# Substitutions in a nanobody against a Myxococcota plasmid stabilization system protein

The target was a plasmid stabilization system protein from Myxococcota.

Target sequence: MRLRFHPLARIEYVEAIVYLEQRREGYGERFEAEVDAVLDRARHFPRSGAQVPGFPSQVDVRAFPLRVFRYTLMVGFEGDSAVVYAVAHQQRRPSYWKDRA

Starting nanobody (VHH), numbered sequentially along the chain: EVQLVESGGGLVQPGGSLRLSCAASRFTSSILWLYWVRQAPGKGLEWVSEIEPDENTKKYPDSVKGRFTISRDNAKNTLYLQMNSLRPEDTAVYYCAALARVKRRSRSYIWVYYRGQGTLVTVSS

In silico complex, binder last:
Amino acid sequence: MRLRFHPLARIEYVEAIVYLEQRREGYGERFEAEVDAVLDRARHFPRSGAQVPGFPSQVDVRAFPLRVFRYTLMVGFEGDSAVVYAVAHQQRRPSYWKDRA
Amino acid sequence: EVQLVESGGGLVQPGGSLRLSCAASRFTSSILWLYWVRQAPGKGLEWVSEIEPDENTKKYPDSVKGRFTISRDNAKNTLYLQMNSLRPEDTAVYYCAALARVKRRSRSYIWVYYRGQGTLVTVSS
Repeated sequence: MRLRFHPLARIEYVEAIVYLEQRREGYGERFEAEVDAVLDRARHFPRSGAQVPGFPSQVDVRAFPLRVFRYTLMVGFEGDSAVVYAVAHQQRRPSYWKDRA
Repeated sequence: EVQLVESGGGLVQPGGSLRLSCAASRFTSSILWLYWVRQAPGKGLEWVSEIEPDENTKKYPDSVKGRFTISRDNAKNTLYLQMNSLRPEDTAVYYCAALARVKRRSRSYIWVYYRGQGTLVTVSS
């Protein structure tokens, strides 16, 4: 399965890494590692994520919360492709990213 | 260390054109993506264009595809956005941005995000 980041999700991902590293040395690397693990699980088990409503039937959008850090990865699946639409801090408005899909 | 400064914004009528420039203090090999993003009044950030270092991979959302063109001049350390057929919906502050992965003295890599201060584009009659 081919997985890519939406450009705004990539920016959010890097912003999160920078923010967490400023909070504590090493947190950026730990965040990267957890994201990698969650995305690997998402690639192999797309339906393990909680379904996000409000999208056309051609696109299956799922939420994958991180365990350690307060972020959720929003991933859309279509055919053999996956797109990370958001690297969302859990305090943000739940739907701010939906027009990216 | 990398500084980005946008210019070229202004007032233009619908259907008009503008060319935005983003002067970088340097384009280093650590830069992996260059972007134009925009923020309309009272709205969230919207991605407008992306270019990779090789100048061959350029991406646009449907809202601007066919009207906007991103380009870069590596000799001048400058990123451009040519905006044609402008619409009132294109009114926003436009920012250039860069994502880089920079090697530290400990041989580890870190992510760095650079963004300029923005240039205002107003499209109205």

All structures and outcomes here were computed rather than measured, so read every effect on binding as a prediction.

## Round 1: L99I

L99, in the binder's CDR3, lay against R10, I11 and V14 on a target helix. With isoleucine there, the modelled interaction got stronger, and the variant became the incumbent.

I99 touched the same residues, while binder R104 gained a salt bridge to target E29. Isoleucine is as large as leucine but branches closer to the backbone, which may have suited the helix surface or helped position the loop.

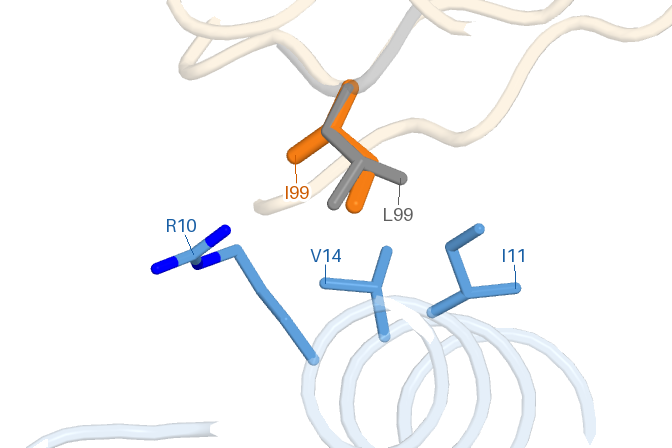
L99I beside target R10, I11 and V14, with the old side chain in gray, the new one in orange and target residues in blue. The close-ups each come from a single predicted structure, whose polar contacts are dashed; only those that persist from model to model count as bonds in the text.

## Round 2: Y113W

Further along CDR3, Y113 rested on target I11 and E15. The tryptophan variant scored below the incumbent and was dropped.

W113 reached the same partners and added none. The larger ring was probably harder to accommodate.

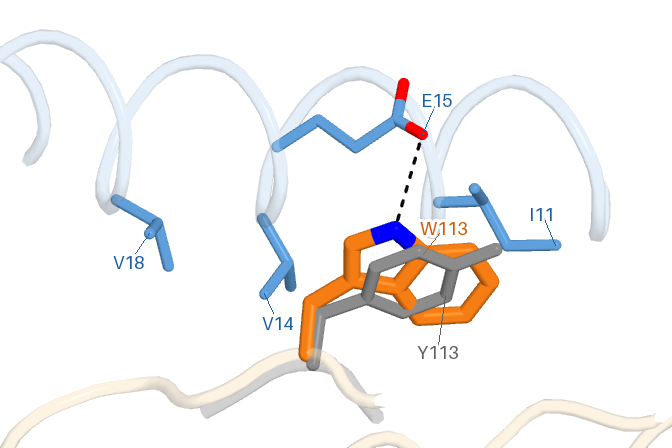
Y113W with target I11, V14, E15 and V18.

## Round 3: W33R

W33 in CDR1 leaned against target R10. The arginine variant was predicted to bind worse, so tryptophan stayed.

R33 still touched R10, but it brought two positive charges together. An aromatic ring can interact favorably with arginine, and trading that for repulsion likely explains the loss.

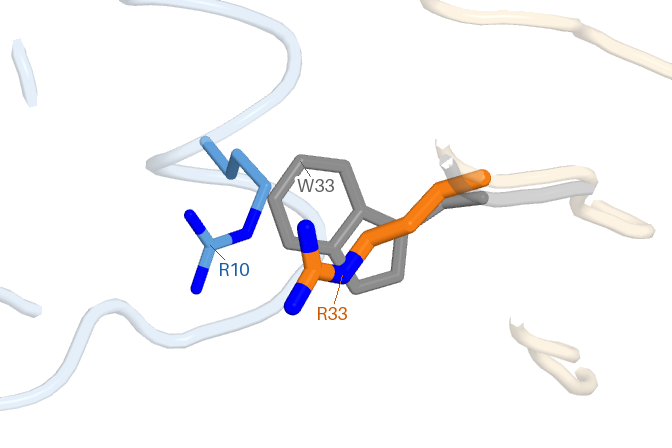
W33R next to target R10.

## Round 4: Y113L

Leucine replaced binder Y113, which contacted target I11 and E15. Predicted binding was stronger, and Y113L joined L99I in the incumbent.

L113 kept the E15 contact and gave up I11, while nearby framework residue R115 formed a salt bridge with target E15. The smaller side chain may have made room for that charge pair, which would then have outweighed the lost hydrophobic contact.

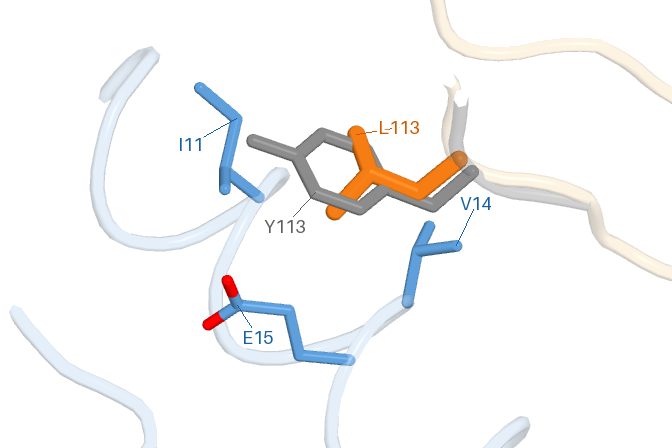
Y113L with target I11, V14 and E15.

## Round 5: Y35W + I99L + L113G

Y35 in CDR1 sat against target P7 and I11 and hydrogen-bonded to R10. Binder I99 covered target R10, I11 and V14, and binder L113 met target E15. The combination scored far below the incumbent and was discarded.

The model gave no reliable placement for this nanobody, so its contacts could not be read. I99L undid an earlier gain, tryptophan may have crowded position 35, and glycine may have loosened the end of CDR3. Their shares of the loss could not be separated.

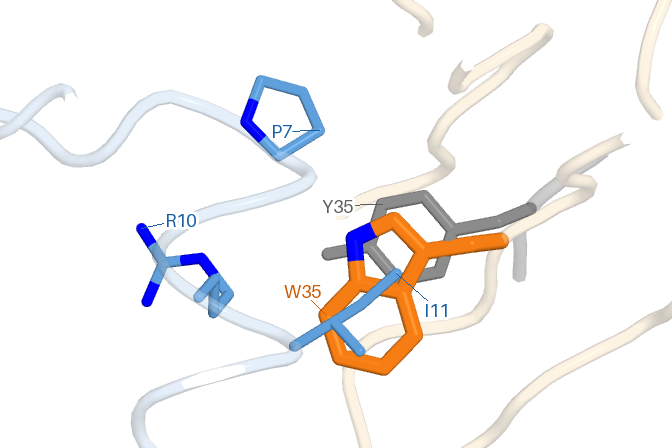
Y35W with target P7, R10 and I11.

## Round 6: W111N

W111 in CDR3 lay across target V14 and I17 and donated a hydrogen bond to target E32. Asparagine made the modelled interaction weaker and was not kept.

N111 retained only the V14 contact, and the salt bridge from binder R101 to target E32 disappeared. Elsewhere, binder R104 paired with target E21, and binder I110 settled against target I17 and E21. These gains apparently could not make up for putting a small polar side chain on a hydrophobic patch.

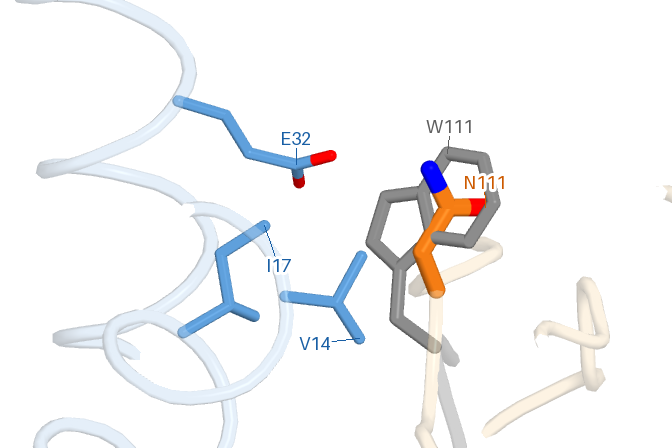
W111N with target V14, I17 and E32.

## Round 7: L32K

L32 in CDR1 had no consistent contact with the target. The lysine variant was superior by the score, and L32K was carried forward.

K32 found no lasting partner on the target either, so the contacts did not explain the gain. An effect on loop shape or a longer-range attraction to the target's glutamates was possible, but both are guesses.

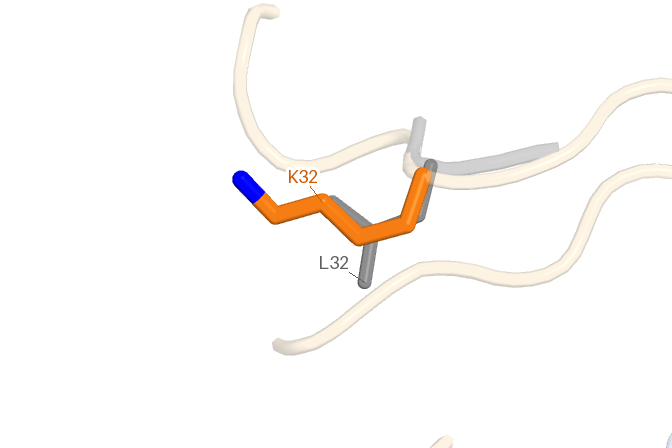
L32K, with no target residue close enough to be drawn.

## Round 8: W111M

Methionine took the place of binder W111, which covered target V14 and I17. This variant was predicted to bind worse, leaving the incumbent in place.

M111 still reached both residues, yet binder R101 lost its salt bridge to target E32, as it had with asparagine. Hydrophobic character alone therefore seemed insufficient. The broad, rigid indole ring may have both covered the patch and helped hold R101 in position.

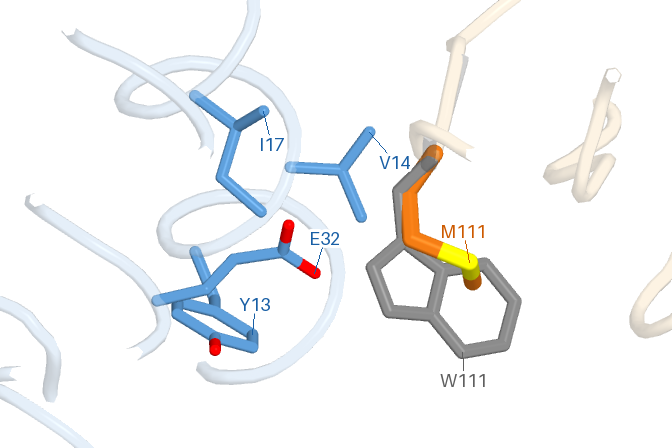
W111M with target Y13, V14, I17 and E32.

## Round 9: W33N

Binder W33, whose ring rested on target R10, was changed to asparagine. Predicted binding weakened, and the substitution was rejected.

N33 no longer engaged the target consistently, and the losses spread. Target R10 lost its hydrogen bond with binder Y35 and its salt bridge with binder E50, while binder I99 lost contact with target I11. This suggested that the large ring also helped organize its surroundings.

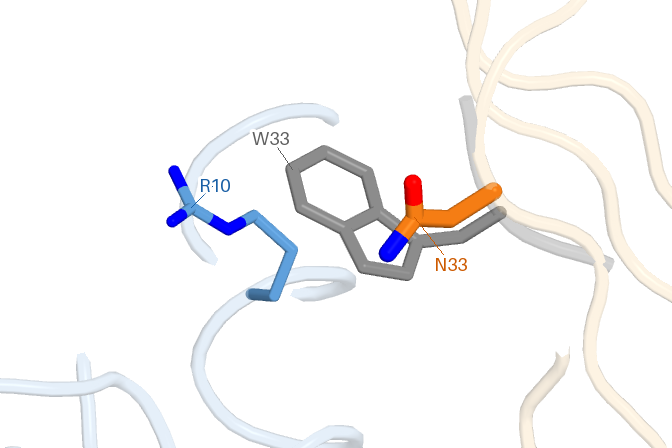
W33N next to target R10.

## Round 10: W33Y

Here tyrosine replaced binder W33, the neighbor of target R10. The variant scored about level with the incumbent, which kept its tryptophan.

Y33 lay against R10 and also hydrogen-bonded to it, although binder E50 lost its salt bridge to that arginine. The polar changes may have offset each other, with either aromatic ring offering R10 a suitable surface.

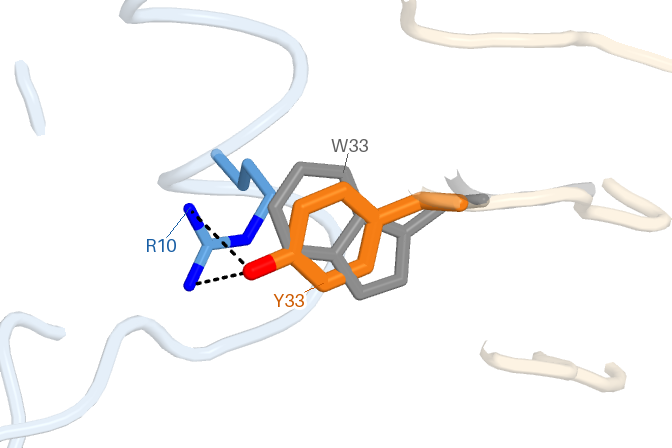
W33Y next to target R10.

## Round 11: W33E + R104N + I110F

In the incumbent, W33 touched target R10, R104 formed a salt bridge with target E21, and I110 lay against target I17 and E21. The triple variant was inferior by the score and was set aside.

E33 stayed against R10 and formed a salt bridge with it, but neither N104 nor F110 held on to the target. Binder Y35 and E50 lost their polar links to target R10, while binder W111 gained contact with R10 and binder L113 with target I11. The lost ring and the lost grip around target E21 were both plausible causes, and this round could not distinguish them.

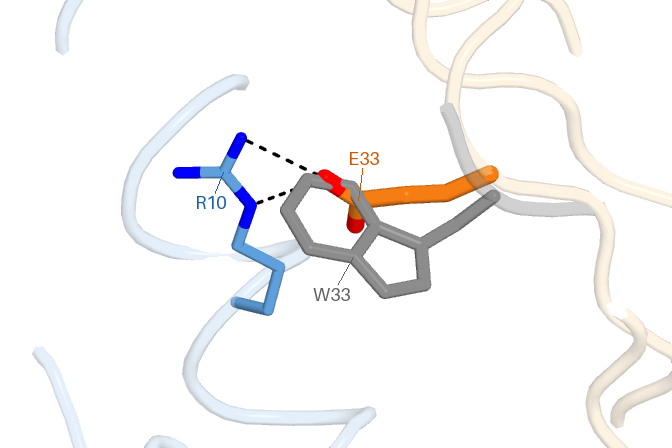
W33E next to target R10.

## Round 12: S106N

S106 in CDR3 made no sustained contact with the target. Asparagine left predicted binding essentially unchanged, and serine was retained.

N106 was likewise unengaged, as might be expected for a swap between small polar residues outside the contact surface.

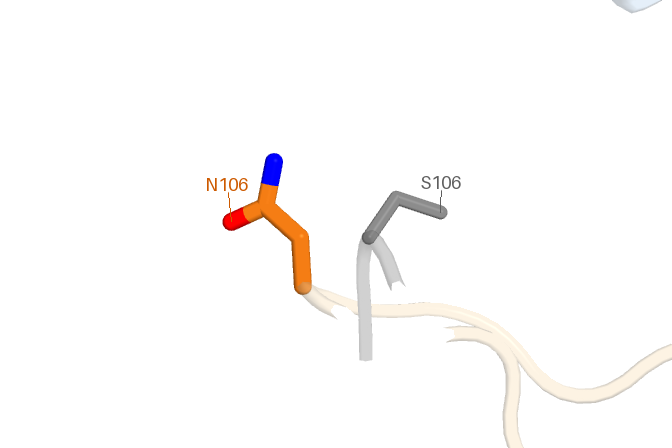
S106N, with no target residue near enough to show.

## Round 13: P53V + V102I + R107G

P53 in CDR2 and V102 and R107 in CDR3 all lacked regular partners on the target. With the three replaced, the design scored above the incumbent and took its place.

None of the new residues made a persistent target contact. The only addition was binder K59 coming close to target R4, a like-charge pairing that could hardly explain an improvement. Removing a proline and adding a glycine may have let the loops settle differently, but no single substitution could be credited.

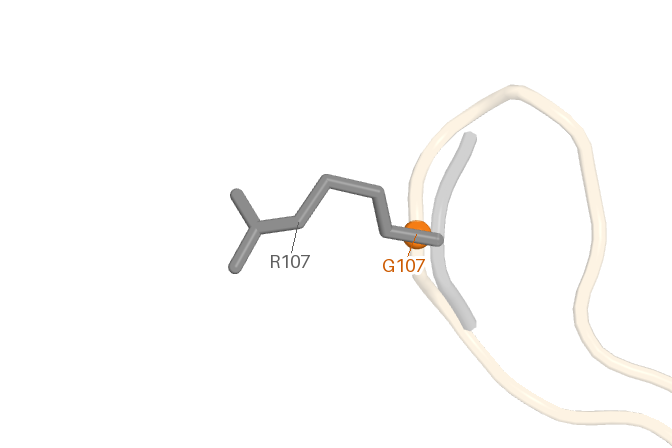
R107G, with no target residue within drawing distance.

## Round 14: I99T

Binder I99 spanned target R10, I11 and V14. With threonine, the modelled interaction was about as strong as before, and the incumbent kept isoleucine.

T99 touched only V14, so the reduced contact carried little apparent cost. Threonine and isoleucine both branch at the beta carbon, whereas leucine does not. Together with round 1, this hinted that shape near the backbone mattered more here than hydrophobic area.

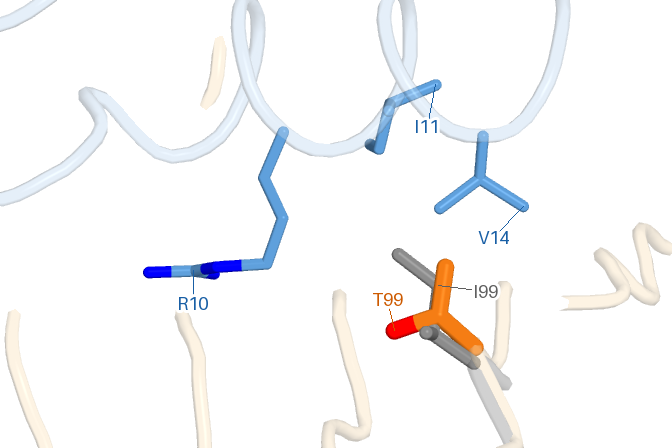
I99T with target R10, I11 and V14.

## Round 15: W33D

Aspartate was substituted for binder W33, which lay alongside target R10. Predicted binding was weaker, and the incumbent stood.

D33 formed a salt bridge with R10 but lost the close packing, while binder W111 picked up a contact with that arginine. Opposite charge was apparently a poor replacement for an aromatic face, perhaps because charged groups must shed water to pair and aspartate offers little surface.

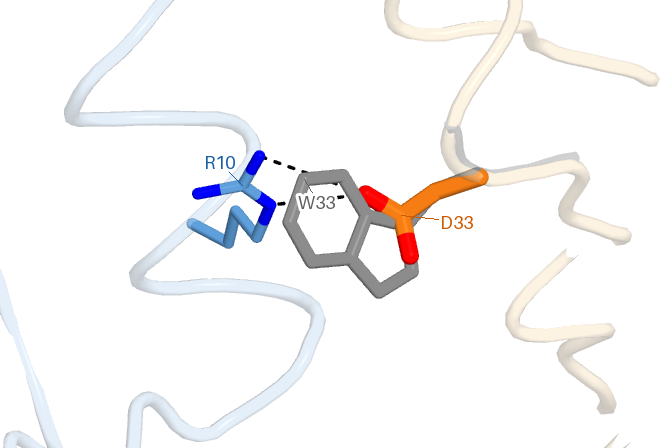
W33D next to target R10.

## Round 16: I99M + I110H + W111A

All three CDR3 residues lay along the target helix: I99 on target R10, I11 and V14, I110 on target I17 and E21, and W111 on target V14 and I17. The variant was predicted to bind far worse and was not carried forward.

No dependable bound arrangement emerged, leaving no new contacts to interpret. The substitutions probably disrupted much of CDR3's hydrophobic face at once. Harm from W111A would fit rounds 6 and 8, although its effect was not isolated.

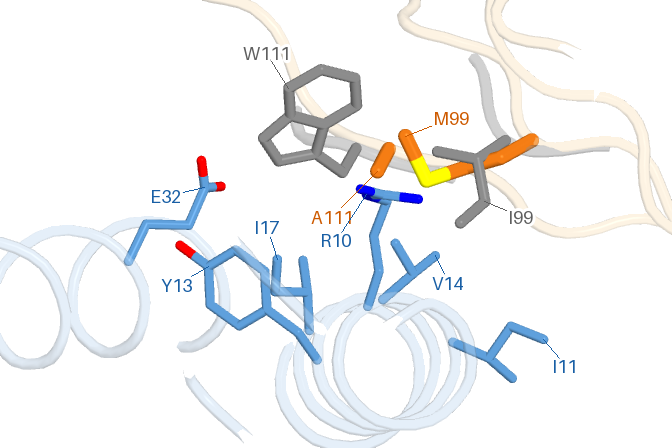
W111A and I99M with target R10, I11, Y13, V14, I17 and E32.

## Round 17: L113F

Binder L113, in contact with target E15, became phenylalanine. The modelled interaction got weaker, so leucine remained.

F113 touched both I11 and E15 on the target, but binder R115 lost its salt bridge to E15. This reversed the trade seen in round 4 and supported the idea that an aromatic ring here obstructed the charge pair.

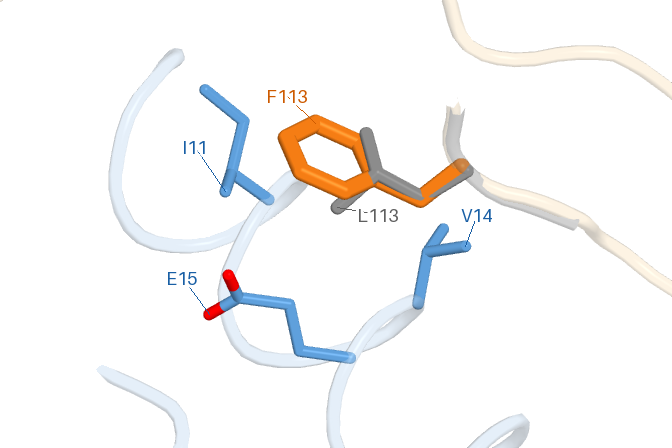
L113F with target I11, V14 and E15.

## The best design and what the predictions favor

The best design was the incumbent from round 13, carrying L32K + P53V + L99I + V102I + R107G + Y113L. It scored far above the starting nanobody, and its interface was modelled with confidence.

Final sequence: EVQLVESGGGLVQPGGSLRLSCAASRFTSSIKWLYWVRQAPGKGLEWVSEIEVDENTKKYPDSVKGRFTISRDNAKNTLYLQMNSLRPEDTAVYYCAAIARIKRRSGSYIWVLYRGQGTLVTVSS

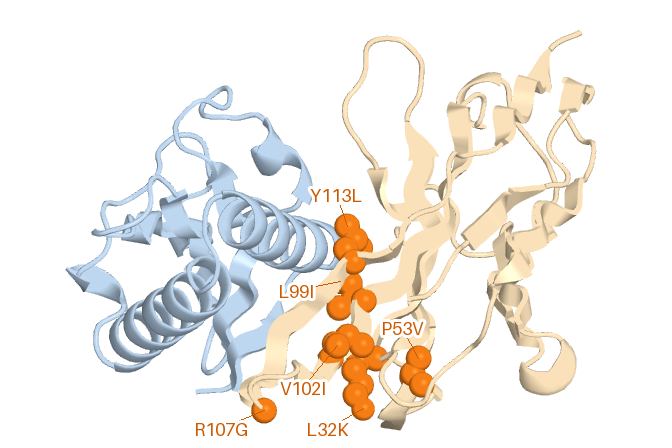
The whole final complex, with the target in pale blue, the binder in pale orange and side chains that differ from the start as orange spheres.

In the final model, binder W47 lay against target H6, P7 and L8 and hydrogen-bonded to H6. Binder Y35 met target P7 and I11, and binder E50 touched P7. None of these was varied alone, so their preferences remained open. The earlier polar links from Y35 and E50 to target R10 were absent, suggesting they were dispensable.

The predictions favored an aromatic ring at binder position 33, either tryptophan or tyrosine, facing target R10. They favored a beta-branched residue at 99 against target V14, tryptophan at 111 over target V14 and I17, and leucine at 113 beside target E15. Binder I110 extended this surface to target I17 and E21. Around it, binder arginines paired with target glutamates: R101 with E32, R104 with E21 and E29, and R115 with E15. Support for I110 and these arginines was indirect, and the gains from L32K and the round 13 combination had no clear explanation in the contacts.

By the same predictions, the things to avoid on the binder were a charged or small polar residue at 33, even one complementary to target R10, a smaller side chain at 111, and an aromatic ring at 113. The largest predicted losses came from replacing several of the central hydrophobic contacts together.